The target was large ribosomal subunit protein bL21 from the Microgenomates group, or possibly one domain of it, and the binder was a 117-residue nanobody.

Target sequence: MKYAIIRVKGQQFKVSENDEIEVNNVAQESLKNLEPEVLFYADGEQVKIGNPTLSEVKVDLKFIKNFSDKKITIRKFKAKVGYRRKRGYRPQKTLLRVEKISVS

Starting design: EVQLVESGGGLVQPGGSLRLSCVGSGRFFDAILVGWYRQAPGQEPEFLARILEGVYIYYADSVKGRFTISRDLAKSTVYLQMDYLKPEDTAVYYCNAWTFEEGKRAWGQGTQVTVSS

Predicted structure:
Amino acid sequence: MKYAIIRVKGQQFKVSENDEIEVNNVAQESLKNLEPEVLFYADGEQVKIGNPTLSEVKVDLKFIKNFSDKKITIRKFKAKVGYRRKRGYRPQKTLLRVEKISVS
Amino acid sequence: EVQLVESGGGLVQPGGSLRLSCVGSGRFFDAILVGWYRQAPGQEPEFLARILEGVYIYYADSVKGRFTISRDLAKSTVYLQMDYLKPEDTAVYYCNAWTFEEGKRAWGQGTQVTVSS
Repeated sequence: MKYAIIRVKGQQFKVSENDEIEVNNVAQESLKNLEPEVLFYADGEQVKIGNPTLSEVKVDLKFIKNFSDKKITIRKFKAKVGYRRKRGYRPQKTLLRVEKISVS
Repeated sequence: EVQLVESGGGLVQPGGSLRLSCVGSGRFFDAILVGWYRQAPGQEPEFLARILEGVYIYYADSVKGRFTISRDLAKSTVYLQMDYLKPEDTAVYYCNAWTFEEGKRAWGQGTQVTVSS
């Protein structure tokens, strides 16, 4: 089965066609210009390795939705009031689908 | 960061054998691809053999049947067994690894192999 390893917004993903990935903080105006860096490609025994990226491999991503991820809280266990009110952390995420992996 | 160290090179007569070792540190055993290359002076590096995903082995035609790549996960080591060596095999031999965490290849410093009478 063919797959690629891509970098999107500083995150790396091992992907095949029709996989969905969750990435951080994608502004709407950036979506049409969102182009992953392709670092590695494999298709059975065929392997292509970026130096550091592969220009001959294209990975097409489709925007699905933005969403807030499950809340992640770093807690200090304290009796004192106030520490938790300073912030709650909710990662803003974008769901993308891998539409096509093409080799030119 | 992955660091790789090759060893086992040396002087050998034509027809002889050598076994090269590549010992990795850090996240080496997480490597998606581990391979062997060689470079003679003034030449581009030549691919020899690789292991993909720890199981899929591929050899360059120039060494198929004479060279064997293998790994020992317990020792974080990849080997290149070289048989029926020829003067044309004289080069510096390098291992490399590509890991998900690094997103690029890491190279060793190389080990010299000289095949001469």

All structures and outcomes described here were predicted by computation, and none was measured in an experiment. Residues were numbered sequentially along each chain, without an antibody numbering scheme.

The starting design sat against strands of the target and used all three of its CDR loops. In CDR1, I32 and L33 rested on target F40, and L33 also reached target I49. In CDR2, L52 lay against target F40 and V47, while R50 leaned on target V47 and hydrogen-bonded to the backbone of target E45, a loop residue. Binder E53 made a hydrogen bond to target Y3 and a salt bridge with target K14.

In CDR3, W98 covered a hydrophobic patch formed by target I5, L39, F40 and I49, and R105 also lay against target I49. Binder F100 met target I5, Q12 and F13, with a hydrogen bond from its backbone to that glutamine. Each mutant was built from the best design so far, called the parent, and compared with it.

## Mutant 1: Y58K

Replacing the binder's Y58, in CDR2, with lysine was predicted to be harmless, though it brought no gain. The tyrosine had only grazed target E45, and the lysine did the same. A positive charge near a glutamate might have formed a salt bridge, but none appeared, perhaps because the two flexible side chains were too loosely held at the rim. The starting design remained the parent.

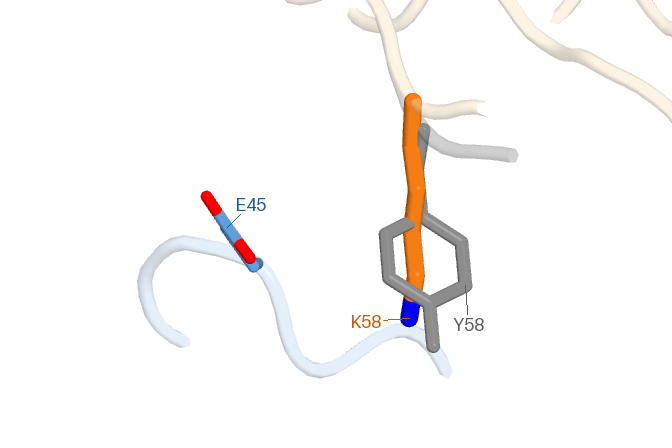
Y58K is shown near target E45, with the old side chain in gray, the new one in orange and the target's residues in blue. Only one of the repeated predictions is pictured each time, with dashes for its possible hydrogen bonds; a bond that most other predictions lack is treated as absent in the text.

## Mutant 2: F100L

With F100L in CDR3, the modelled interface deteriorated. Leucine kept the contacts with target I5 and Q12, as well as the backbone hydrogen bond, but no longer reached target F13. Nearby, binder W98 lost touch with target I49. Leucine is hydrophobic but shorter than phenylalanine and lacks its flat face, so the ring's reach probably mattered here. F100 was kept.

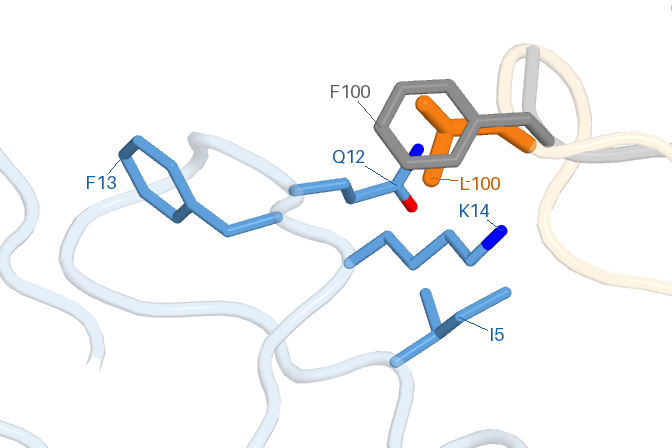
F100L is shown with target I5, Q12, F13 and K14.

## Mutant 3: R50S

The CDR2 replacement R50S was predicted to be very harmful. Arginine had laid its long side chain against target V47 and donated a hydrogen bond to the backbone of target E45, whereas serine made no lasting contact with the target. It was probably too short to span the gap, and the parent kept its arginine.

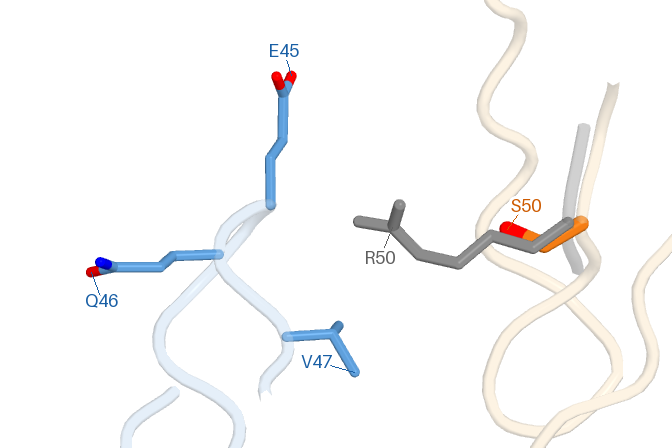
R50S is shown with target E45, Q46 and V47.

## Mutant 4: F100V

Valine in place of the binder's F100 was predicted to be harmful. It still met target I5 and Q12, but both the contact with target F13 and the backbone hydrogen bond to target Q12 disappeared. Binder W98 again came away from target I49. Leucine had fared poorly even with the hydrogen bond intact, so the shared problem seemed to be the missing ring and the surface it covered. The replacement was dropped.

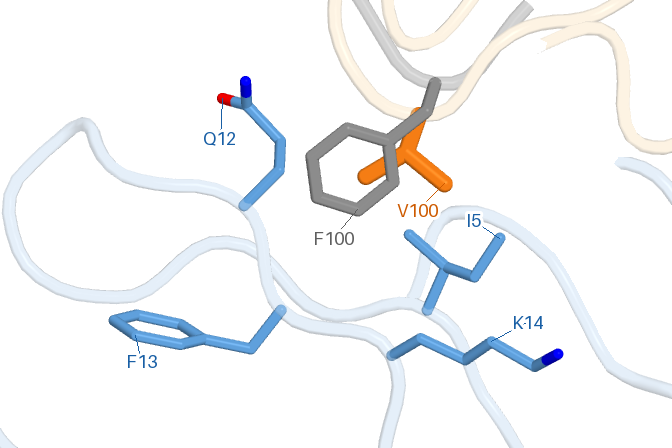
F100V is shown with target I5, Q12, F13 and K14.

## Mutant 5: E53N, Y58K, W98F and E102D

Combining E53N and Y58K in CDR2 with W98F and E102D in CDR3 left the modelled interface about as good as before. N53 kept the hydrogen bond to target Y3 and settled against that residue, but without a charge it gave up the salt bridge with target K14. K58 had no persistent contact. F98 covered the same hydrophobic patch as tryptophan, and D102 brushed target R7 and Q12 as glutamate had.

Elsewhere, binder L52 gained contact with target E45, and binder Y56 with target G44 and E45. The level outcome could have meant either that each replacement did little or that gains and losses cancelled. The parent stayed as it was.

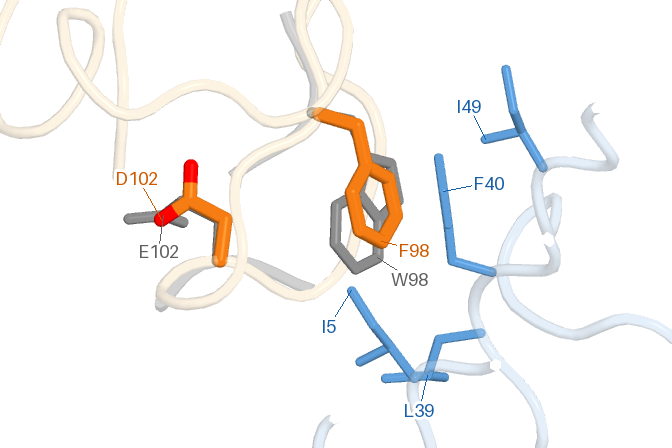
W98F and E102D are shown with target I5, L39, F40 and I49.

## Mutant 6: L52S

The modelled interface deteriorated when L52, in CDR2, became serine. Leucine had rested against target F40 and V47, while the small polar serine only skimmed the valine. Binder Y56 picked up target G44 and E45, but binder E53 lost its salt bridge with target K14, and binder W98 its contact with target I49. Removing the hydrophobic filling probably let the binder shift to a poorer fit. L52 was retained.

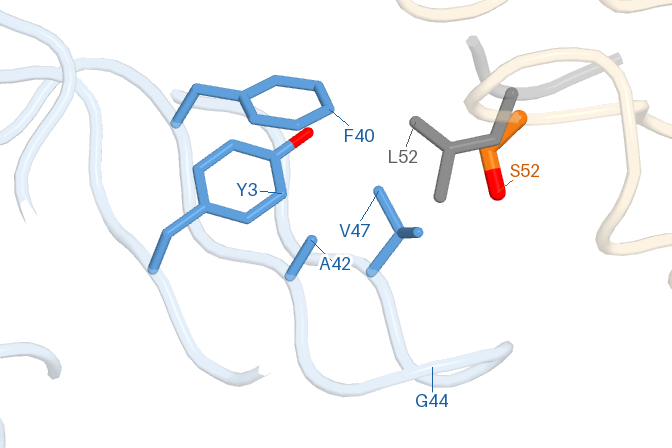
L52S is shown with target Y3, F40, A42, G44 and V47.

## Mutant 7: R50I

R50I, in CDR2, was predicted to be severely harmful. The mutant could not be placed reliably on the target, so no new contacts could be read. Isoleucine might have seemed a suitable partner for target V47, but it is short and branched, with no polar tip. Taken with the serine result, this suggested that the position needed arginine's length, its charged end or both. The parent was unchanged.

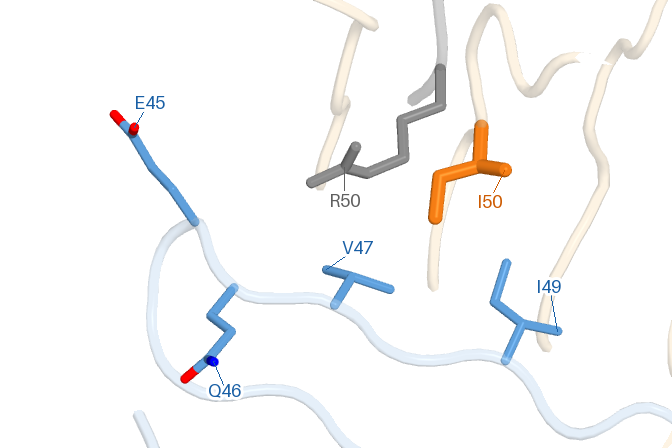
R50I is shown with target E45, Q46, V47 and I49.

## Mutant 8: W98K

Putting lysine at the binder's W98 made the modelled interface deteriorate sharply. Tryptophan had covered target I5, L39, F40 and I49, and with lysine there was no trustworthy arrangement of the complex. A thin, charged side chain would cover that patch poorly and find no acidic partner in it, which was the likely reason. Lysine was not carried forward.

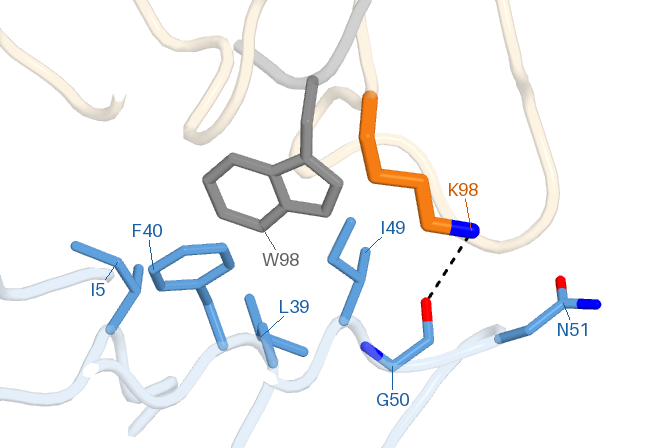
W98K is shown with target I5, L39, F40, I49, G50 and N51.

## Mutant 9: E102D

On its own, the CDR3 replacement E102D was predicted to be helpful. Aspartate, like glutamate, made only glancing contact with target R7 and Q12, so the contacts did not explain the gain. One possibility was that the shorter side chain favored a useful loop shape while keeping a negative charge near target R7. This mutant became the parent.

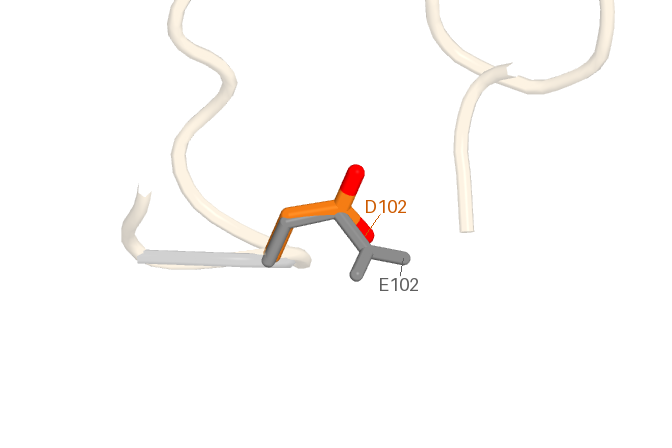
E102D is shown alone, with no target residue close enough to be drawn.

## Mutant 10: W98F

The modelled interface improved with W98F in CDR3. In the new parent, tryptophan touched target I5, L39 and F40 but not I49, whereas phenylalanine reached the whole patch. The smaller ring, which has no polar atom, may have seated more evenly among these hydrophobic side chains. W98F was carried forward alongside E102D.

Both replacements had been present in mutant 5, which showed no net gain. That suggested that E53N, Y58K or their combination had offset the benefit.

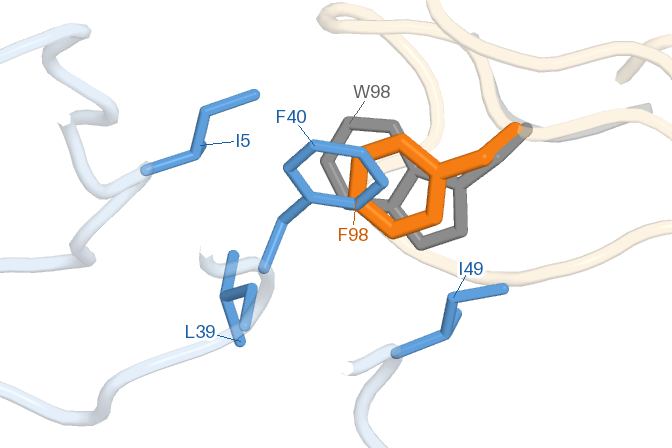
W98F is shown with target I5, L39, F40 and I49.

## Mutant 11: R50Y, E53M, F100M and R105Y

Together, R50Y and E53M in CDR2 and F100M and R105Y in CDR3 were predicted to be very harmful. No dependable binding position emerged. In the parent, R50 and E53 had supplied polar links to target E45, Y3 and K14, and R105 had lain against target I49. F100 had spanned target I5, Q12, F13 and by now K14 as well. Earlier mutants made the losses of R50 and F100 plausible causes, but no single replacement could be blamed. None was kept.

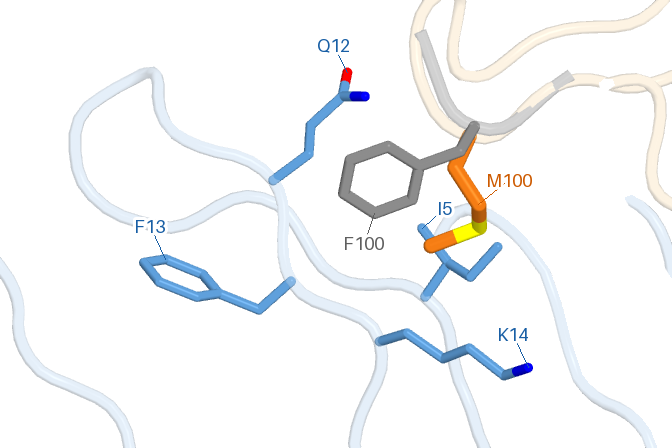
F100M is shown with target I5, Q12, F13 and K14, with the mutant laid onto the parent's pose.

## Mutant 12: F98L

Changing the binder's F98 to leucine caused a large deterioration of the modelled interface. The ring's contacts with target I5, L39, F40 and I49 gave way to a complex too uncertain to interpret. Tryptophan and phenylalanine had both been accommodated here, while lysine and leucine had not. Hydrophobicity alone therefore seemed insufficient, and the patch probably needed a broad aromatic face. F98 stayed.

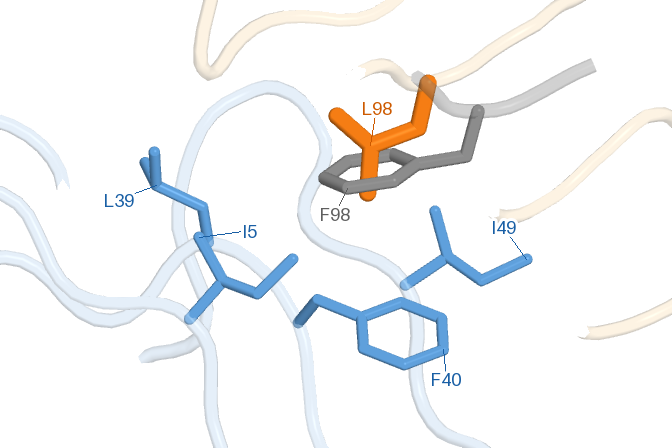
F98L is shown with target I5, L39, F40 and I49.

## Mutant 13: L52R, Y58R, F98W and D102Y

The mutant carrying L52R and Y58R in CDR2 and F98W and D102Y in CDR3 was predicted to be strongly harmful. Much of the interface nevertheless persisted. R52 still lay against target F40 and V47 and added a hydrogen bond to the backbone of target G44, and W98 covered the usual patch. R58 lost the faint contact with target E45, Y102 grazed only target R7, and binder F100 withdrew from target K14.

These modest changes did not account for the size of the drop. Placing a charge against hydrophobic residues at position 52 may have contributed, as may undoing the gains at positions 98 and 102. The parent was retained.

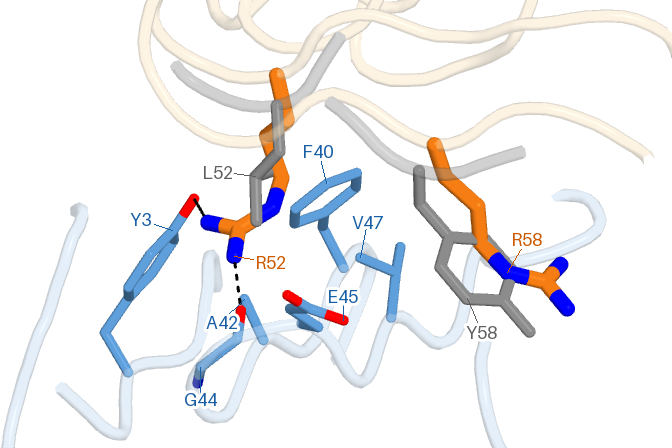
L52R and Y58R are shown with target Y3, F40, A42, G44, E45 and V47.

## Mutant 14: L33I, E53I, F100S and D102Q

With L33I in CDR1, E53I in CDR2, and F100S and D102Q in CDR3, the modelled interface deteriorated greatly. The binder found no convincing placement. The set altered the side chain facing target F40 and I49, removed the polar partner of target Y3 and K14, stripped the ring from position 100 and neutralized position 102. F100S was a reasonable suspect given the leucine and valine results, but its share could not be separated. The whole set was discarded.

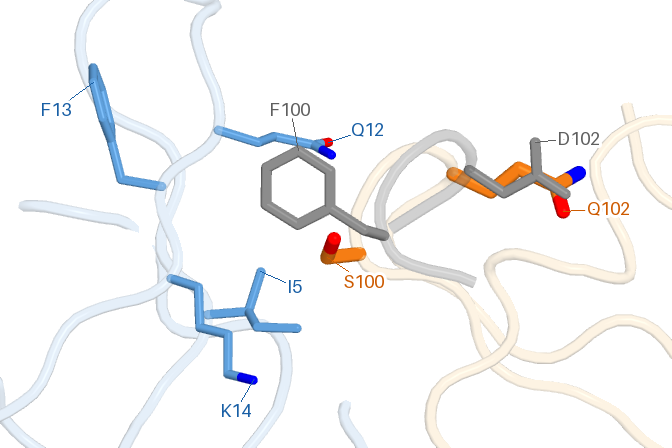
F100S and D102Q are shown with target I5, Q12, F13 and K14, with the mutant laid onto the parent's pose.

## Mutant 15: E101G

Glycine in place of E101, in CDR3, was predicted to be harmful. Glutamate had made only slight contact with target Q12. Glycine formed a backbone hydrogen bond to that residue, but binder F100 lost its own, so the bond had simply moved along the loop. Glycine's flexibility may have unsettled the backbone beside F100. The parent kept E101.

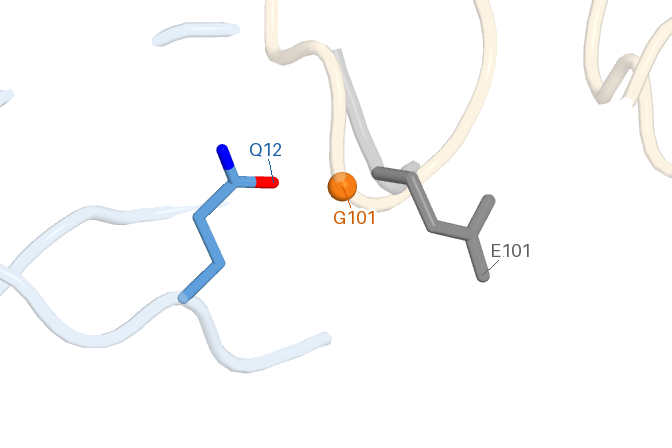
E101G is shown with target Q12.

## Mutant 16: L33S, E53D, K104R and R105L

The combination of L33S in CDR1, E53D in CDR2, and K104R and R105L in CDR3 was predicted to be helpful. S33 stayed against target F40 but no longer reached target I49. D53 kept the hydrogen bond to target Y3 and nestled against that residue, without the salt bridge to target K14. Position 104 had no regular contact before or after. L105 took over arginine's contact with target I49, offering a more hydrophobic partner.

Binder Y58 also settled against target G44 and E45, while binder R50 lost its hydrogen bond to target E45 and binder F100 its contact with target K14. Closer packing may have outweighed the lost polar links, though no replacement could be credited individually. The result also suggested that R50's value went beyond that hydrogen bond. This mutant became the parent.

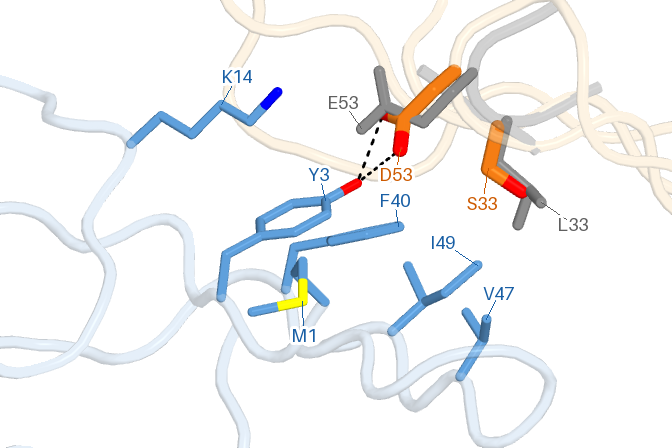
E53D and L33S are shown with target M1, Y3, K14, F40, V47 and I49.

## Mutant 17: L52W

For L52W in CDR2, the predicted effect was very harmful. Leucine had fitted against target F40 and V47, but the tryptophan mutant could not be positioned with any certainty. Its large, rigid rings probably crowded the site. Since serine had also fared poorly, the position appeared to suit a medium-sized hydrophobic side chain, and leucine remained.

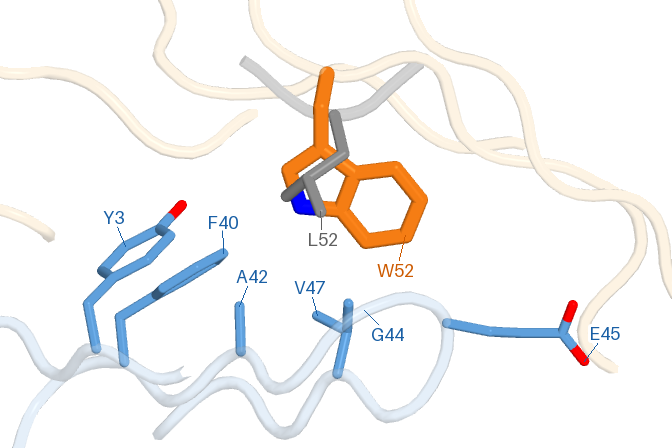
L52W is shown with target Y3, F40, A42, G44, E45 and V47, with the mutant laid onto the parent's pose.

## Mutant 18: D53Q

The modelled interface deteriorated with D53Q in CDR2. Glutamine, like aspartate, lay against target Y3 and hydrogen-bonded to it, but binder Y58 lost contact with target G44. The local contacts offered little explanation. The extra length may have nudged the loop, or the negative charge may have been useful near target K14 even without a salt bridge. D53 was kept.

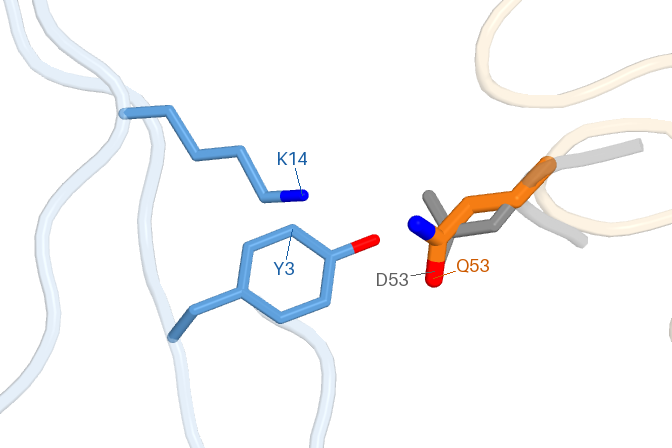
D53Q is shown with target Y3 and K14.

## The final design and what the target favored

The best design overall was mutant 16, which differed from the start by L33S, E53D, W98F, E102D, K104R and R105L. Its interface was modelled with confidence and was predicted to be far better than the starting one.

Final design: EVQLVESGGGLVQPGGSLRLSCVGSGRFFDAISVGWYRQAPGQEPEFLARILDGVYIYYADSVKGRFTISRDLAKSTVYLQMDYLKPEDTAVYYCNAFTFEDGRLAWGQGTQVTVSS

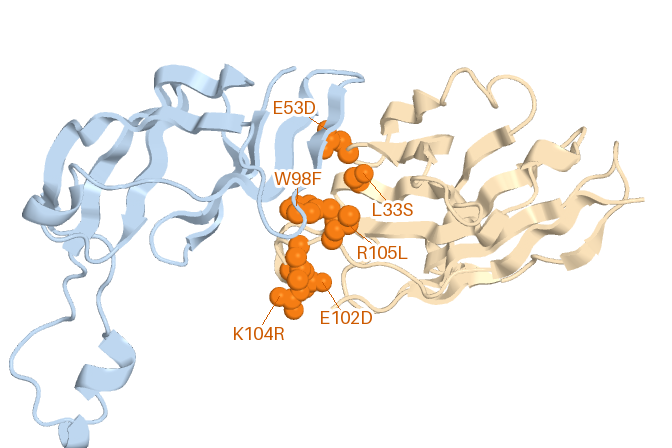
The whole final complex is shown with the target in pale blue, the binder in pale orange and the side chains that differ from the start as orange spheres.

Above all, the predictions favored covering the target's hydrophobic strand surface with side chains of the right shape. Binder position 98 called for an aromatic ring, preferably phenylalanine, over target I5, L39, F40 and I49. Position 100 favored another phenylalanine, reaching target I5, Q12 and F13, with its backbone bonded to target Q12. Position 52 suited leucine against target F40 and V47, and position 50 the long arginine beside target V47.

Around this core, the predictions favored aspartate at binder position 53, bonded to target Y3, and at position 102, for reasons the contacts left open. Binder I32, S33, Y58 and L105 completed the interface, although the evidence for S33 and L105 came only from a combined mutant.

The predictions argued against non-aromatic side chains at binder positions 98 and 100, short ones at 50, very small or very bulky ones at 52, glutamine at 53 and glycine at 101. A new hydrogen bond was no guarantee of a better modelled interface, and losing a salt bridge was tolerable when the hydrophobic core stayed well covered.